Student: This site on an actinomycete cysteine dioxygenase mixes small nonpolar residues with polar ones and several arginines, across helix and strand. How can a nanobody satisfy greasy and positively charged surfaces at once?

The target is: MSAPVRASRPARPSASRTATVHARPVAAPTPYDLQDLQELTREIAADVRAGRHGVVVDPDRRWYRLLRSDGLVDVWLISWATEQIAELHDHAGSIGALTVVSGTLTERRWGGPAGLRTRTLRHGRGAAFPLGHVHDVANTADEAAVSVHAYSPPLSAMSYYEVEDVPATAGHQRLRRSRTELVQPGQGVG

The starting nanobody is: QLQLVESGGGLVQAGGSLRLSCTASGFFFTMGWFRQGPGKEREFVASISVSDGITNYADSVKGRFTISRDNAKNTLYLQMNSLKSEDTAVYYCAASSAYGPGLLRDLSVVDYWGKGTRVTVSS

Co-folded model of the target and the binder:
Amino acid sequence: MSAPVRASRPARPSASRTATVHARPVAAPTPYDLQDLQELTREIAADVRAGRHGVVVDPDRRWYRLLRSDGLVDVWLISWATEQIAELHDHAGSIGALTVVSGTLTERRWGGPAGLRTRTLRHGRGAAFPLGHVHDVANTADEAAVSVHAYSPPLSAMSYYEVEDVPATAGHQRLRRSRTELVQPGQGVG
Amino acid sequence: QLQLVESGGGLVQAGGSLRLSCTASGFFFTMGWFRQGPGKEREFVASISVSDGITNYADSVKGRFTISRDNAKNTLYLQMNSLKSEDTAVYYCAASSAYGPGLLRDLSVVDYWGKGTRVTVSS
């Protein structure tokens, strides 16, 4: 389980203990919330299942196509040949969601000092990415997978991470940021 | 680290009622309740999809328990009516940022567990 902090951004606004009595979702700088993104990815996943979007499985690299881009949200269609992976990363100042169209994806997400937590997302399932979500996603199955991803605002950068054991505290782990990449408009995403 | 905080457990006579609450920090698409009775494994009780309100219940509680959520307060409820001695357990709130069919029946998708609240049903 991984929840990275974007390397080039200031920390999210400080929350007062009294100001956050009710646990509110972390606000994104966009009119789309996580529920909107979940609904959007599920709707477009249904379109893909109905054959309304062509899909290519490329054995040499993750294949992706931008289905929608309007300045507020980007929607990507992504295919995953076996063993293809999006390495451990965050989504910087964007929130996101994915819905699995076909096949199965394995997500490992940062959950704190206990480390990464693994879950399986079969077709029809999906997951949301609030600010600070760190994960990797891979096709560890023996058949291709297809997923729909949405980000709002459109991704501008991704930081990548490695997990390290904390030497002084047995059983505890931490994230180490290894690099940050700027995302060009229309560039593939994870 | 944000947490799920349960409350509302206690001692109640058989046939009675209790309402459990779970206040969540942060947003989750699926929330639910599990329980663990003495000498038993943790078992699914009920779940609710935050986005569309679809609920699921274990057969043993259908018709007696009602799961609901107050979105404004980010609080999950479990109304337990017609309590039986076999409902005695520690009740755990569970939450996931994942969504989809059969979700919380698969424990691997749970992102976060509460610490639990104890319910004891006396005869």

Tutor: We can compare variants, bearing in mind that every structure and binding outcome here is a model's prediction, not a measurement. Numbering is sequential along each chain rather than by an antibody scheme.

Student: The first variant combines F29V and Y99T. Binder F29 rests against target L34, Q35, Q38 and A128. Binder Y99 lies against target Q38, R42, G126 and A127, hydrogen-bonds to target T41, T99 and the L98 backbone, and pairs backbones with G126. What happens to binding?

Tutor: It likely goes down. No reliable binding arrangement emerges, so new contacts are unknown. Small branched side chains probably cannot fill the space of aromatic rings, but neither substitution can be blamed individually.

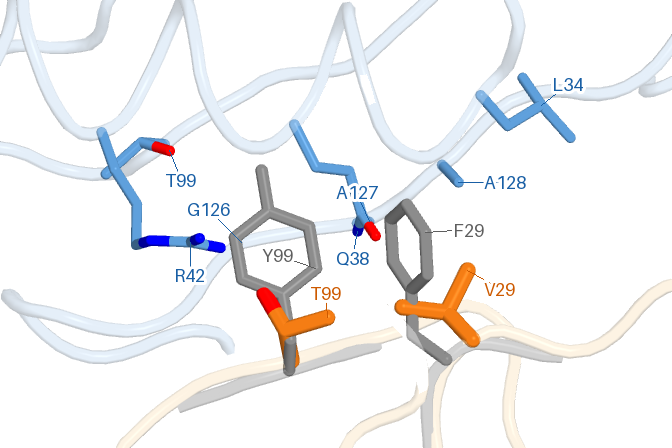
F29V and Y99T near target L34, Q38, R42 and A128, with old side chains gray, new ones orange and target residues blue. Each close-up shows one of several predicted models, with close polar atoms joined by dashes; the discussion ignores those that don't recur across predictions.

Student: The backbone of binder P101 hydrogen-bonds to target R125. How does binding shift, if at all, with P101G?

Tutor: The prediction shifts downward, and the nanobody's placement becomes uncertain. Proline restricts a backbone while glycine frees it, so the loop may hold its binding shape less well.

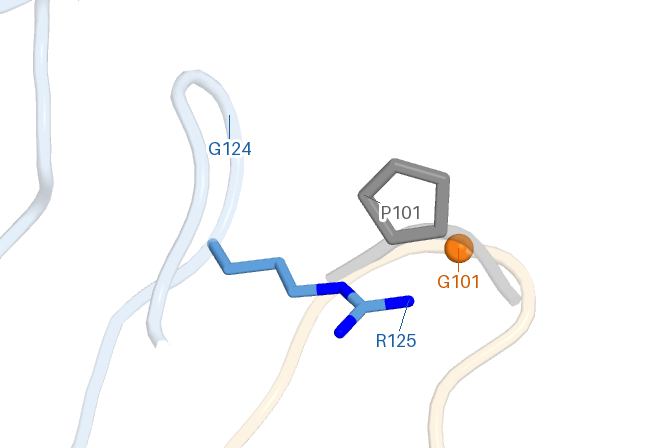
P101G beside target G124 and R125.

Student: Binder V109 leans on target R119. Would dropping V109L from the panel mean missing a better binder?

Tutor: No, predicted binding declines. There is no trustworthy arrangement of the complex, so contacts cannot explain why. The starting design remains the running best.

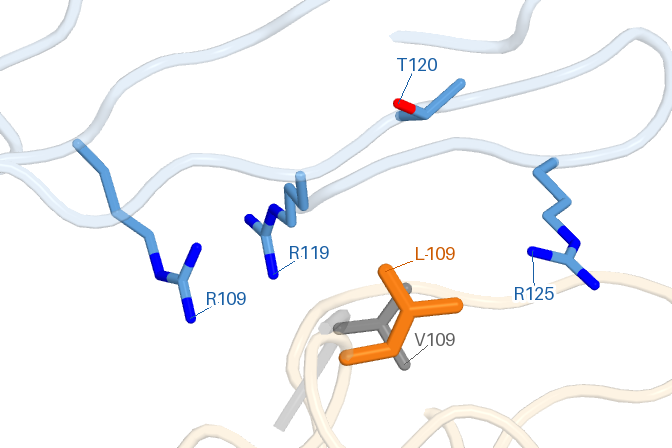
V109L with target R109, R119, T120 and R125.

Student: Binder S97 hydrogen-bonds to target R119 and pairs backbones with target A128. Is the S97L variant a stronger binder than the running best?

Tutor: Yes, it is predicted to be far stronger, and it becomes the running best. Leucine keeps the backbone pairing and reaches target P130, although the bond to R119 goes, as does binder A98's contact with target A127. Covering the nonpolar proline ring is plausibly worth more than serine's hydrogen bond, for which water competes.

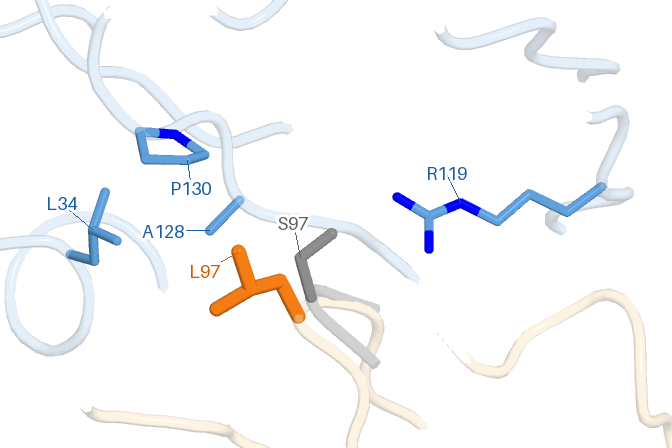
S97L among target L34, R119, A128 and P130.

Student: Binder Y99 still spans target Q38 and R42 on the helix and G126 and A127 on the strand. Does Y99S improve or worsen binding?

Tutor: It greatly worsens predicted binding, leaving no dependable docking. Serine has a hydroxyl too, but is probably much too short to bridge helix and strand.

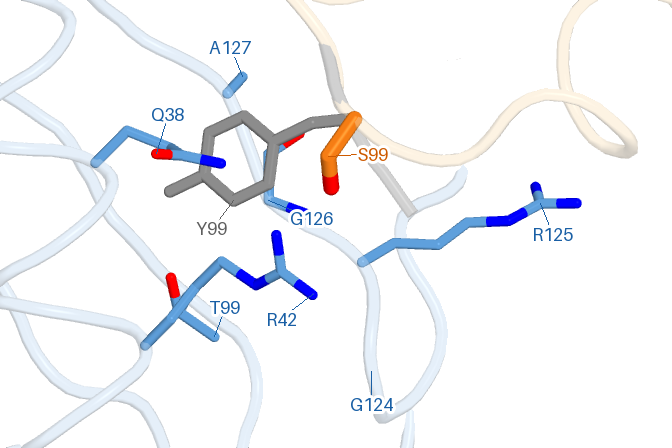
Y99S laid onto the earlier design's pose, near target Q38, R42, T99 and G126.

Student: What happens when Y99V puts a nonpolar side chain between that same helix and strand?

Tutor: Binding likely falls sharply, again without a credible placement. Hydrophobicity alone seems insufficient, since valine lacks the ring's reach and flat face.

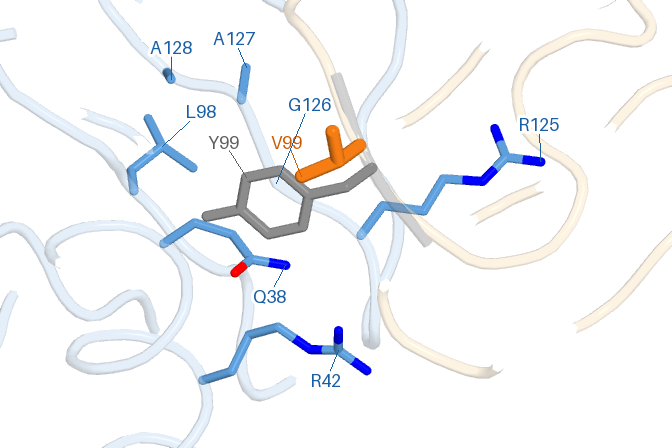
Y99V overlaid on the earlier design's pose, near target Q38, R42, L98 and A127.

Student: And how does binding shift with Y99Q, given the tyrosine's hydrogen bonds to target T41, T99 and L98?

Tutor: Far downward in the prediction, with the complex too uncertain to show contacts. Glutamine offers length and hydrogen-bonding groups, which suggests that the missing ingredient is the rigid ring.

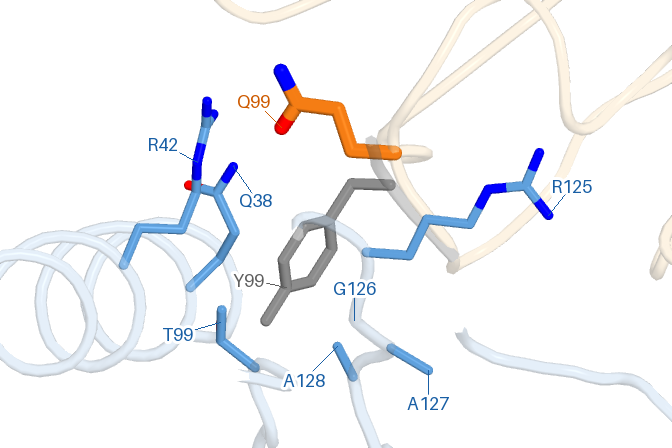
Y99Q superimposed on the earlier design's pose, near target Q38, R42, T99 and G126.

Student: Binder S108 hydrogen-bonds through its backbone to target R109. Would skipping S108E mean missing a better binder?

Tutor: Yes, it is predicted to bind better, and it joins S97L in the running best. Glutamate keeps that backbone bond, lies along target R119, and hydrogen-bonds to the side chain and backbone of target T120. Its extra reach probably helps. Negative charge should also suit this arginine-rich area, though no salt bridge from it appears.

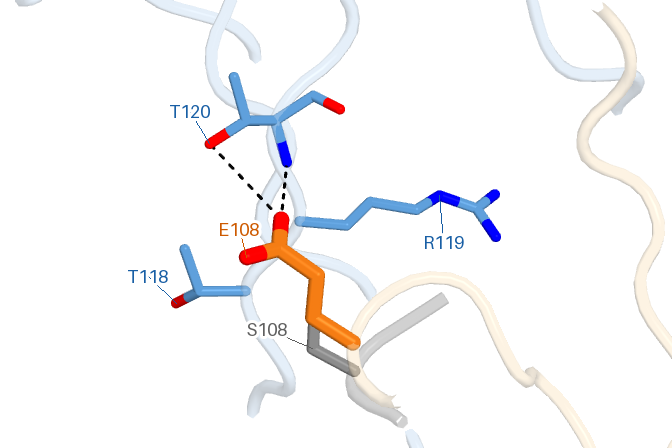
S108E beside target T118, R119 and T120.

Student: Binder F28 has no lasting contact with the target. Is the F28Y variant stronger than the running best?

Tutor: No, it is computed to be about equivalent and is not carried forward. Tyrosine finds no steady partner either, so its hydroxyl presumably adds little.

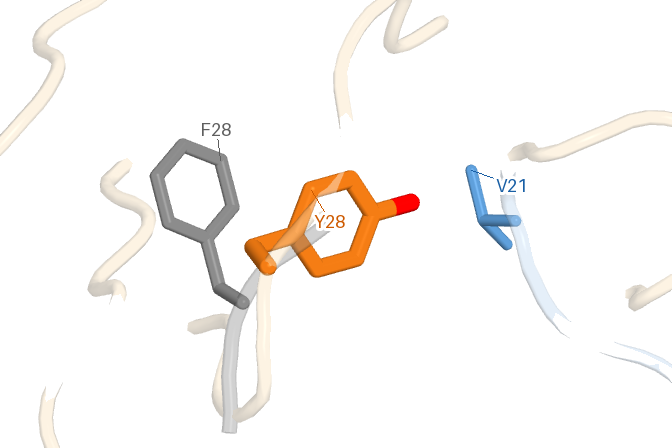
F28Y with target V21.

Student: Binder D111 forms salt bridges with target R109 and R119, and its backbone bonds to target R117. Does D111Q improve or worsen binding?

Tutor: It worsens modelled binding severely, and the nanobody has no well-defined position. Glutamine is neutral and longer, so the likeliest cause is lost charge pairing with the arginines.

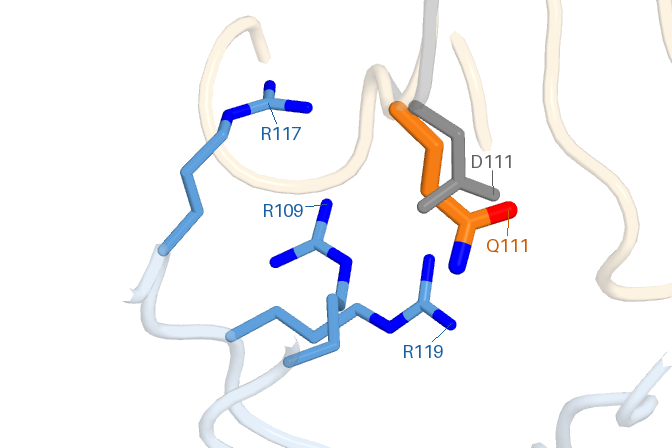
D111Q laid onto the earlier design's pose, with target R109, R117 and R119.

Student: Binder S51 only grazes target Q35, while binder P101 has its backbone bond to target R125. What happens with S51I and P101G together?

Tutor: Binding likely drops a long way. Isoleucine settles against Q35 and glycine keeps the R125 bond, but the nanobody shifts. Binder F27 loses target L34, and binder E108 loses its bond to the target T120 backbone. Since P101G alone was unfavorable earlier, a loosened loop is a reasonable suspect, though this pair does not separate the effects.

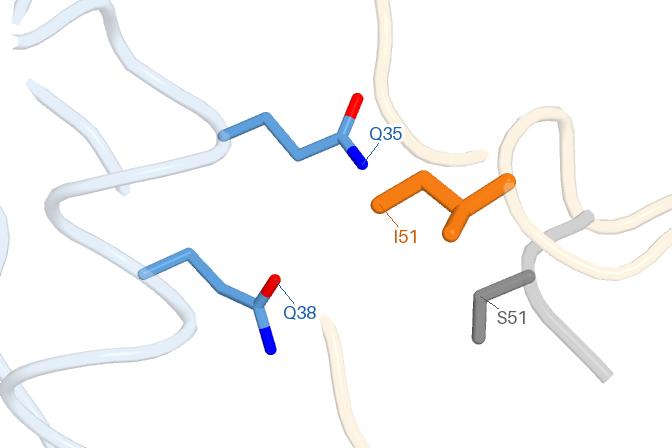
S51I near target Q35 and Q38.

Student: In the running best, binder V109 touches target R119 and bonds to it through the backbone. How does binding shift with V109L, now alongside S97L and E108?

Tutor: Predicted binding hardly shifts, so valine stays. Leucine still touches R119 but loses the hydrogen bond, while binder P101 gains contact with target G124. These changes may offset each other. The same substitution was unfavorable in the starting design, so its effect seems to depend on the surrounding sequence.

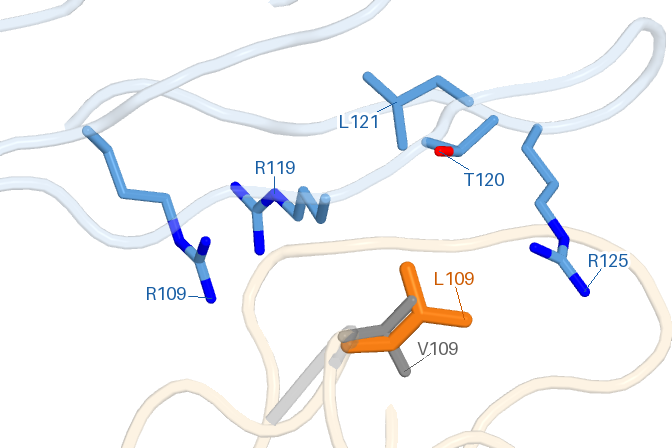
V109L among target R109, R119, T120, L121 and R125.

Student: Binder F27 rests on target L34, and binder S51 just brushes target Q35. Would leaving out the F27T plus S51I variant mean missing a better binder?

Tutor: Yes, it is expected to bind better, and both substitutions enter the running best. Threonine maintains contact with L34, isoleucine meets target Q38, and binder L97 now also nestles against target A128. The fit around the helix may be snugger, but neither substitution can take the credit alone.

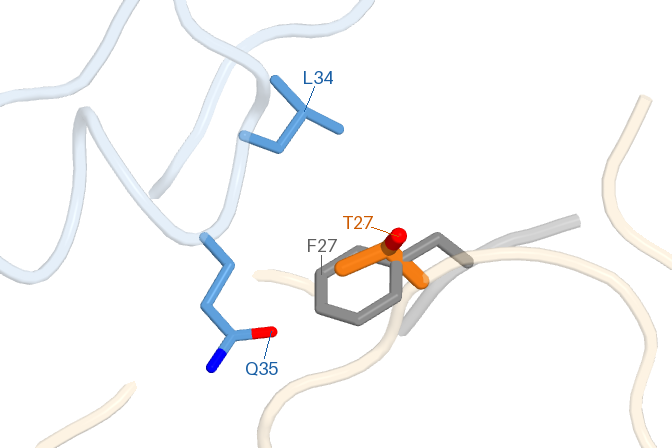
F27T beside target L34 and Q35.

Student: Y99F removes the binder hydroxyl that reaches target T41, T99 and the L98 backbone. Is that variant stronger than the running best?

Tutor: No, it is predicted to be about equivalent, so tyrosine stays. Phenylalanine loses those hydrogen bonds but retains the contacts with target Q38, R42, G126 and A127, including the backbone pairing. Set beside serine, valine and glutamine, this points to the ring as the essential part. The hydroxyl's bonds may only repay the cost of taking it out of water.

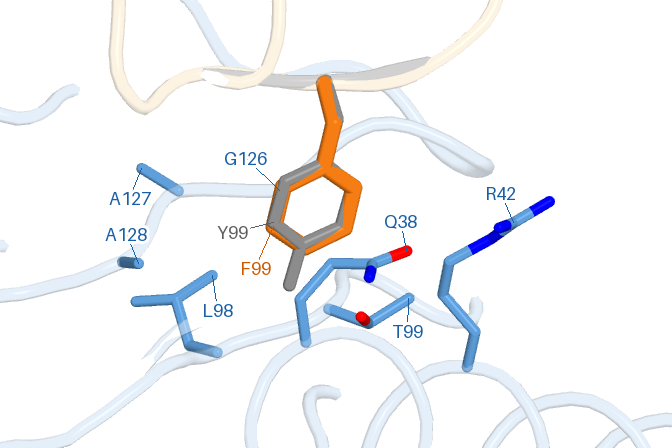
Y99F among target Q38, R42, L98, T99, G126 and A127.

Student: Binder F29 sits against target L34, Q35, Q38 and A128. Does F29I improve or worsen binding?

Tutor: It worsens predicted binding. Isoleucine keeps the other contacts but loses L34. Binder T27, F28 and I51 pick up contacts with target Q35, while binder Y99 loses its contact with target A127 and its bonds to T41 and the L98 backbone. The phenyl ring may both cover L34 and help seat the neighboring interface.

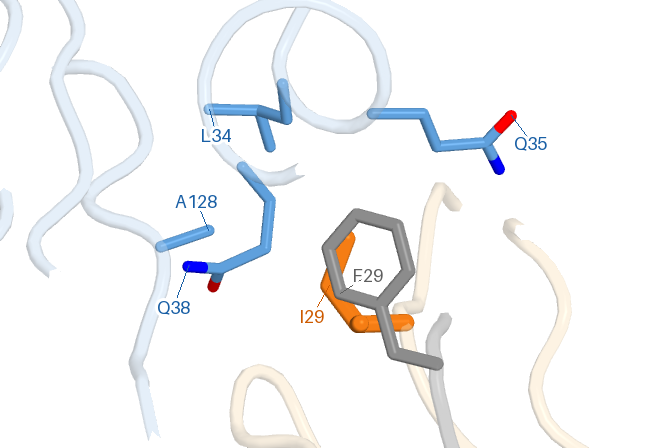
F29I with target L34, Q35, Q38 and A128.

Student: Which design comes out best overall?

Tutor: The one carrying F27T, S51I, S97L and S108E. It is predicted to bind far better than the start, with a confidently modelled interface.

Its sequence is: QLQLVESGGGLVQAGGSLRLSCTASGTFFTMGWFRQGPGKEREFVASISVIDGITNYADSVKGRFTISRDNAKNTLYLQMNSLKSEDTAVYYCAASLAYGPGLLRDLEVVDYWGKGTRVTVSS

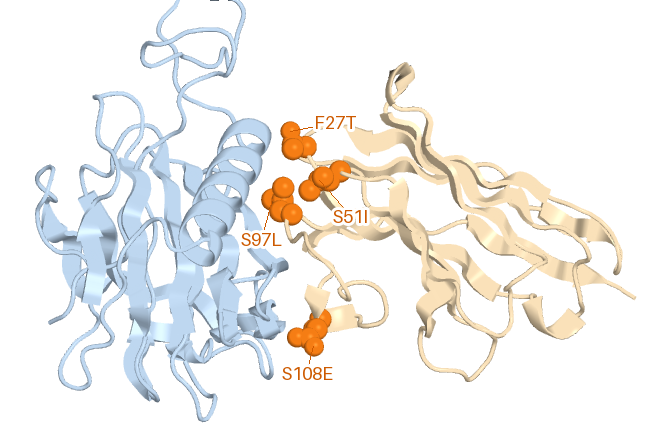
The whole final complex, with the target pale blue, the binder pale orange and side chains that differ from the start as orange spheres.

Student: So what does this target want from a binder?

Tutor: The predictions favor an aromatic ring at binder position 99 between the target's helix and strand, with the hydroxyl optional, and phenylalanine at 29 against target L34. They favor leucine at binder 97 beside target P130, and threonine at 27 together with isoleucine at 51 along the helix.

Near the arginines they favor acidic binder residues: aspartate at 111 pairing with target R109 and R119, and glutamate at 108 reaching target T120. Proline is preferred at binder 101, beside target R125.

They argue against replacing the binder's rings at 29 or 99 with nonaromatic side chains, neutralizing 111 or putting glycine at 101. Leucine at binder 109 and tyrosine at 28 bring no predicted gain.